A binder for this site on the DUF2493 domain-containing protein from Anaerotignum faces a mixed chemical problem. Two exposed leucines sit at the end of a helix, with acidic side chains on one side and, on the other, loops that offer aromatic rings and bare backbone. The binder has to cover the greasy part without stranding the polar groups around it.

The target's sequence is: MQGKICCFFGHRDAPDTLADDLYTAAEEMVLLEGVTTFLVGGHGNFDFLAAQTVRQLRRVYPHIRLVLVAAYASALRSPRVREGGFDEAFVPDTLAKVPFKAAIVCRNRWMVQQTDFVIAYVIRAEGGAYTAVEYARKKGKKVCLI

The starting design, an 89-residue minibinder, is: NFGIKLSDEDQRKIVRVYKAMVAAADRVSVEQLAEMVRESDLKPNGKRFLLEIIEEAKRRGLNTNEAIALIKQKIVEYSRRKGEEAARQ

Backbone model:
Amino acid sequence: MQGKICCFFGHRDAPDTLADDLYTAAEEMVLLEGVTTFLVGGHGNFDFLAAQTVRQLRRVYPHIRLVLVAAYASALRSPRVREGGFDEAFVPDTLAKVPFKAAIVCRNRWMVQQTDFVIAYVIRAEGGAYTAVEYARKKGKKVCLI
Amino acid sequence: NFGIKLSDEDQRKIVRVYKAMVAAADRVSVEQLAEMVRESDLKPNGKRFLLEIIEEAKRRGLNTNEAIALIKQKIVEYSRRKGEEAARQ
């Protein structure tokens, strides 16, 4: 019944030139690993490239779901989310009691806990994307660096 | 079906052949898809996986694009079934 889940982490300054590498990696998740659901965050250029990648994939593989996982409820109200073609968009319930400053870290950890695979763009050993990938490795999740 | 067991290497090669079929779709017949499979470096199980789908396409009278879409469907179904079996373990 359930397919595998893949999420994305990348530095906010990721270049648009990554789009082809993202598509190749995500398509392999569909064709080889049985991924049916992709989780994206809503911040920065990398997250927007990832969402665009999955929208392109859905044109070829209509069974694929694109899910936005937000750290803050305010993100859900934005036109980019409302009009972005997400099959689901939500803030995980476990974030309700989390301090504002920790919300993004906790959202990232929640995404890792749900996912089987991580596609990541990490060129520095610091920052939120790096931290999320290290957590994913600690949890035994398969990481594909692009 | 999926009585044919495919290794990870078999799956990768099948995807490579499938992408070559997509690139050639406007220039080849359904029989030429079968020839692409026969001439590939696929192992016997990989060739059988694709040739059985192509024979089904021929029986249904599918054109080249429809046959390639059927191949895509079966590749995706195989990967999903494999993922579901792994999740149960």

All structures and outcomes here are computed, so they are plausible predictions that no measurement has checked.

Helices 1 and 4 of the binder form the interface. Its R12, V15 and I75 cover the target's leucine pair, L31 and L32, while its V76 rests against the target's Y61 and H63. Each mutant is compared with the reference, the best design so far, which is initially the starting design.

The first mutant, E84R in helix 4, has severely compromised predicted affinity. The binder's E84 only grazes the target's M1 and Q2, yet with arginine there the complex cannot be modelled reliably. So faint a contact does not explain the loss, though reversing the charge near the target's amino terminus may contribute.

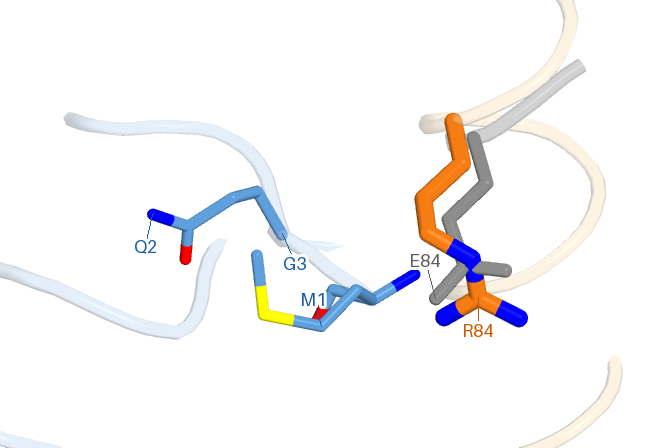
E84R overlaid on the reference pose near target M1, Q2 and G3, with the old side chain gray, the new one orange and target residues blue. Throughout, dashed lines are the polar contacts of just the one model drawn; only those that persist from model to model count as bonds in the text.

Predicted binding under K72Y is greatly impaired. From helix 4, the binder's K72 hydrogen-bonds to the backbone of target V60 and lies against target Y61. The mutant has no dependable placement, perhaps because a rigid ring cannot follow the path of a flexible, positively charged chain.

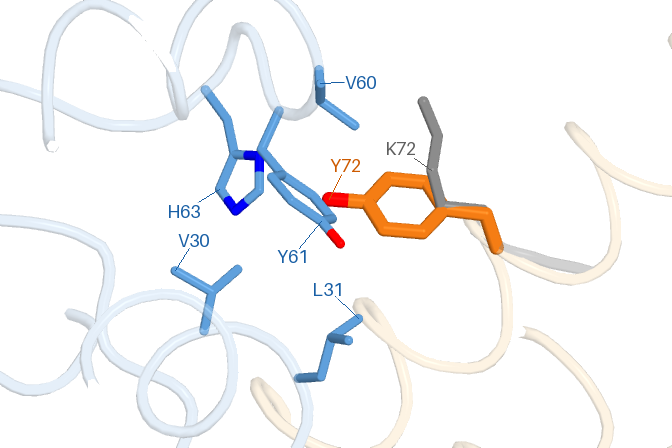
K72Y overlaid on the reference pose, with target V30, L31, V60, Y61 and H63.

Introduced into the reference, K72E produces a large loss in predicted binding and leaves the docking uncertain. Glutamate is flexible, but it is shorter than lysine and cannot donate a hydrogen bond. A negative charge probably also suits the end of the target helix at V60 poorly, since backbone carbonyls tend to be exposed at such places.

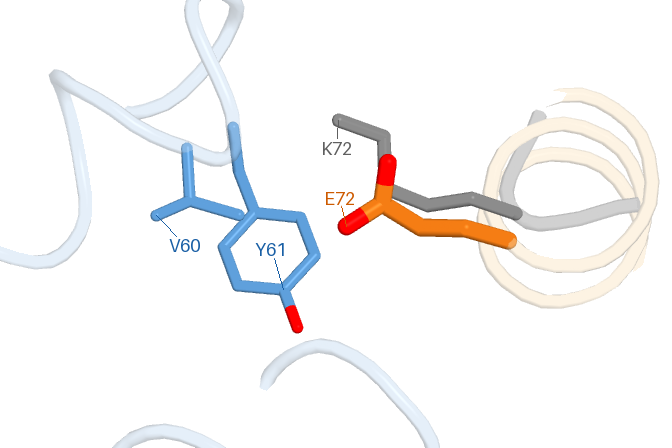
K72E beside target V60 and Y61.

Expected affinity for S79Q is badly compromised. The binder's S79, in helix 4, hydrogen-bonds to the backbone of target V30 and nestles against target L32. No convincing complex emerges with glutamine, which suggests too little room for a long side chain.

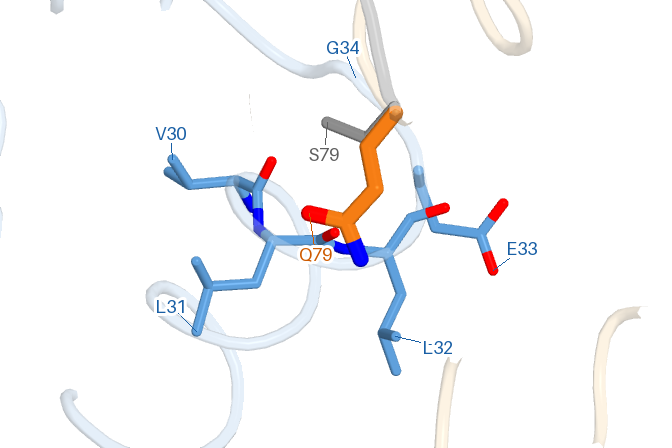
S79Q overlaid on the reference pose, alongside target V30 through G34.

Under K19V, modelled binding is strongly impaired, and the binder finds no reliable position. Its K19, in helix 1, forms a salt bridge with target E27 beside the leucines. Valine has neither the reach nor the charge for that pairing, a likely reason for the loss.

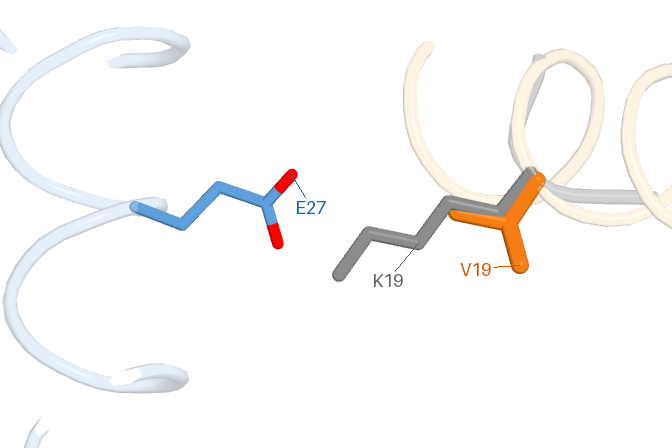
K19V overlaid on the reference pose, opposite target E27.

A86E produces a gain in predicted binding, and this mutant becomes the reference. The alanine, near the end of binder helix 4, has no lasting contact with the target, whereas glutamate forms a salt bridge with K4 on a target strand. The benefit plausibly comes from adding a charge pair at the rim without disturbing the centre.

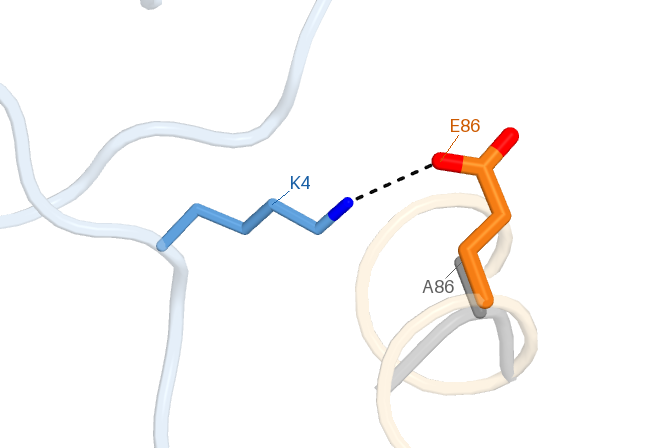
A86E beside target K4.

For V15A, computed affinity falls sharply. The binder's V15 sits against both L31 and L32 of the target, and with alanine no trustworthy arrangement is found. Removing two methyl groups probably leaves the leucines poorly covered.

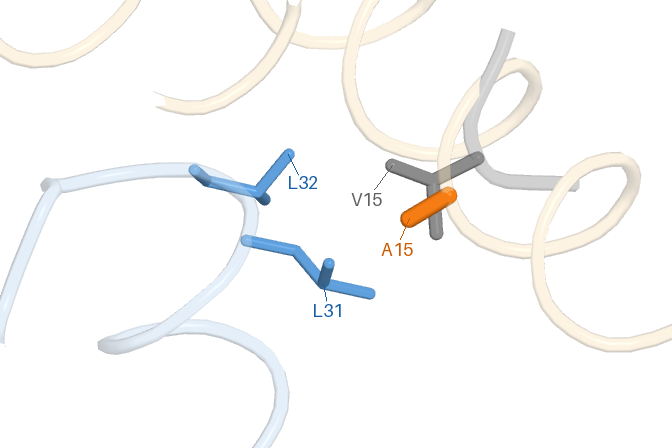
V15A facing target L31 and L32.

Predicted binding under E86D is preserved, and the reference keeps E86. Aspartate, one methylene shorter, only brushes target K4 where glutamate makes a salt bridge. A nearby negative charge may therefore matter more than the exact pairing.

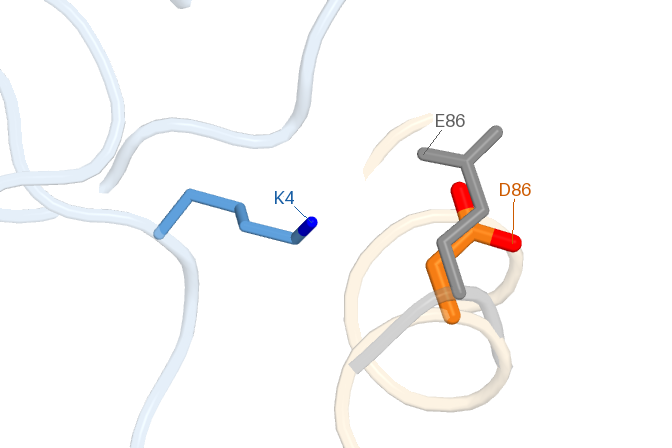
E86D near target K4.

Introduced into the reference, R80I produces a large gain in predicted binding and is carried forward with A86E. In the outgoing reference, this helix 4 arginine lies against target T36 and H63. Isoleucine keeps the T36 contact and settles against target M1 and G34, while the binder's E84 loses its packing against M1. A compact, branched hydrocarbon seems to fit these loops better than a long, charged chain that is costly to remove from water.

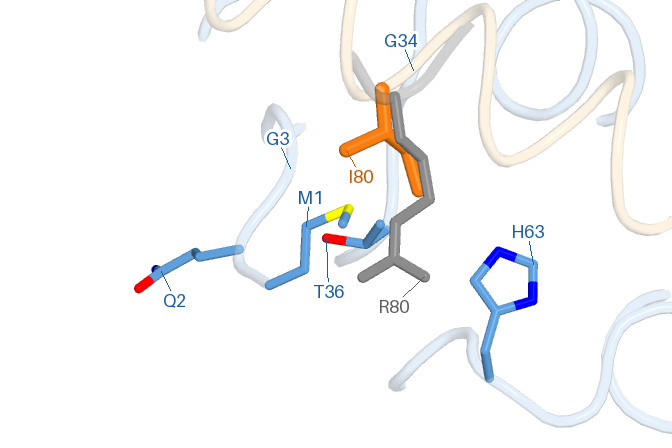
R80I among target M1, Q2, G3, G34, T36 and H63.

Modelled affinity for R81P is heavily compromised. The binder's R81 only skims target M1, and proline skims target K4 instead. Elsewhere, binder Y18 gains contact with target L31, but binder I80 loses target G34. Proline lacks the amide hydrogen that a helix needs, so it probably distorts helix 4 right beside an important contact.

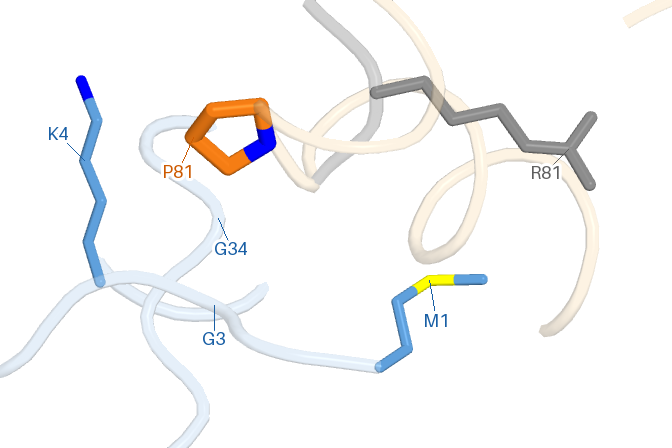
R81P with target M1, G3, K4 and G34.

Binding under S79V is predicted to be about the same, so serine stays. In the current reference, binder S79 hydrogen-bonds to the backbone of target V30 and G34 and touches target L32. Valine gives up those bonds but fits against target L31, L32 and G34. Given the glutamine result, packing can apparently replace hydrogen bonding here as long as the side chain remains small.

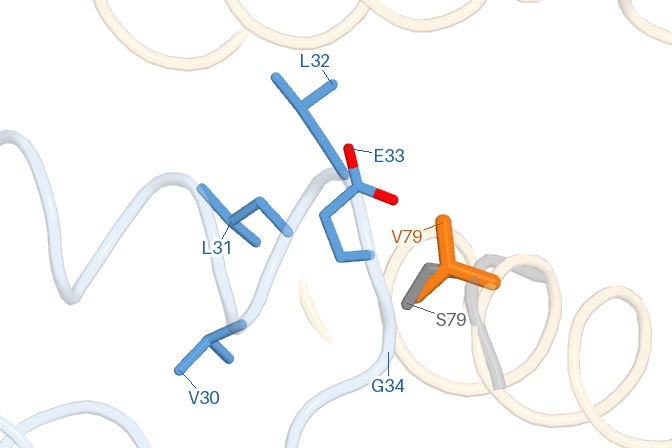
S79V alongside target V30 through G34.

R81V produces no net change in expected binding and is not retained. Valine turns the binder's glancing contact with target M1 into closer packing, without evident benefit. Since arginine is dispensable here, the earlier loss with proline looks all the more like a backbone effect.

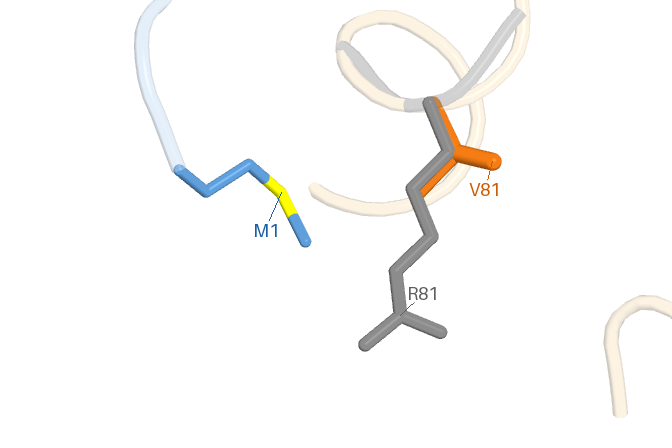
R81V beside target M1.

Predicted affinity for K19E is far lower. The binder's salt bridge to target E27 disappears, and glutamate finds no stable partner, as expected of an acid facing an acidic stretch of helix. Together with K19V, this points to a need for positive charge at this position.

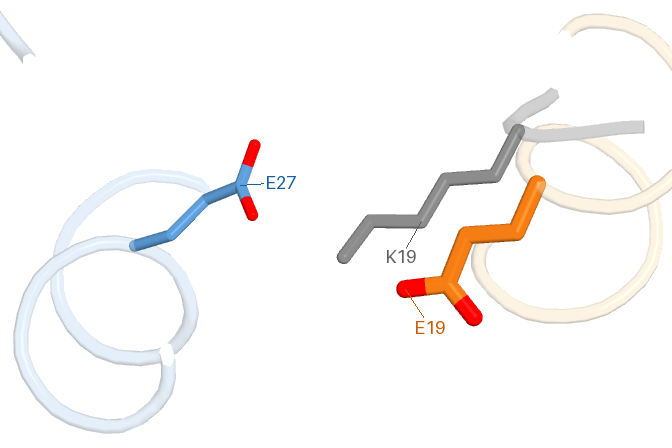
K19E opposite target E27.

Computed binding under K72R is improved, and the edit joins R80I and A86E in the reference. Arginine lies against target V60 and Y61, without the backbone hydrogen bond that lysine makes. Meanwhile, binder Y18 gains contact with target L31, and binder K19 loses its bridge to target E27. These exchanges do not single out a cause, but the variants at position 72 together suggest that a long, positive side chain counts for more than that hydrogen bond.

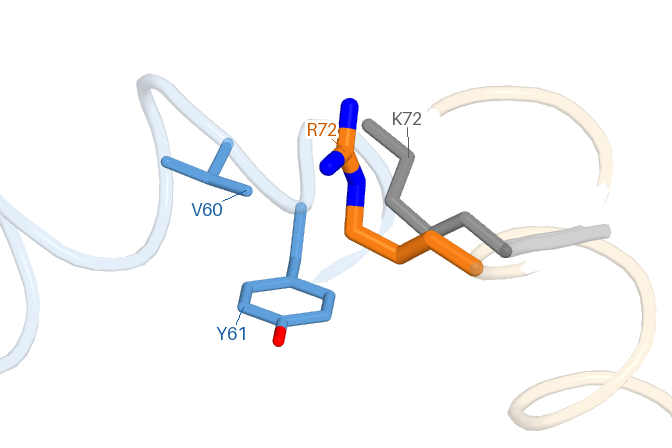
K72R beside target V60 and Y61.

Introduced into the reference, E84G leaves predicted binding essentially unchanged and is not kept. The binder's light touch on target M1 and Q2 vanishes at no apparent cost. The earlier E84R loss may thus reflect adding arginine more than removing glutamate, although the two mutants have different backgrounds.

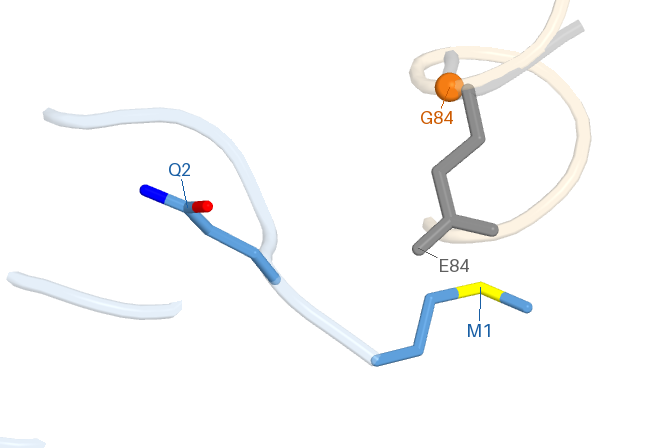
E84G near target M1 and Q2.

Expected affinity for V15F is severely compromised. Phenylalanine keeps valine's contacts with target L31 and L32 and extends to target E27 and E28, while binder K19 regains its bridge to E27. However, binder R12 loses target L32, and binder S79 trades its backbone hydrogen bond with target V30 for one with L31. The bulky ring seems to shift its neighbours out of place, so touching more of the target need not mean fitting it better.

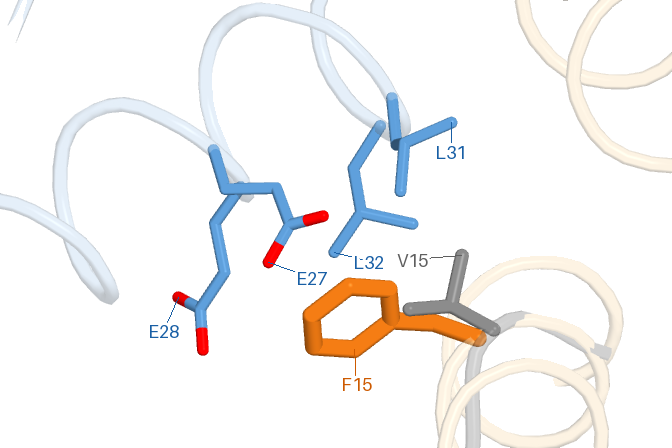
V15F facing target E27, E28, L31 and L32.

The best design overall is K72R/R80I/A86E, which is predicted to bind far better than the start and has a confidently modelled interface.

Its sequence is: NFGIKLSDEDQRKIVRVYKAMVAAADRVSVEQLAEMVRESDLKPNGKRFLLEIIEEAKRRGLNTNEAIALIRQKIVEYSIRKGEEEARQ

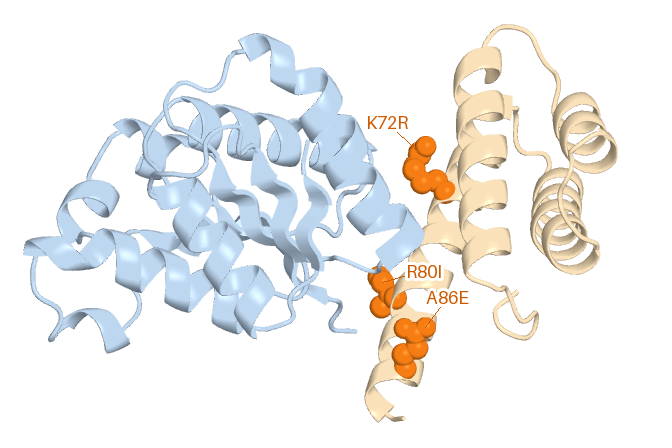
The whole final complex, with the target pale blue, the binder pale orange and the side chains of K72R/R80I/A86E as orange spheres.

For this target, the predictions favor a closely fitted cover over its L31 and L32, supplied by the binder's R12, V15, Y18, I75 and S79. Binder position 15 does best with a medium hydrophobic side chain such as valine, and position 79 with a small one, either serine or valine. Against the target's loops, they favor isoleucine at binder position 80 and a long, positive side chain at 72, preferably arginine. The binder's V76 also packs there, but like R12, Y18 and I75 it is not varied, so its preferences are unknown.

Around the edge, the predictions favor complementary charges. Binder K19 faces the target's acidic helix and pairs with its E28 in the final model. An acid at binder position 86 also helps, although its bridge to target K4 is not among the final contacts. The binder changes to avoid are alanine or a bulky ring at 15, valine or an acid at 19, tyrosine or an acid at 72, a long side chain at 79, proline at 81 and arginine at 84.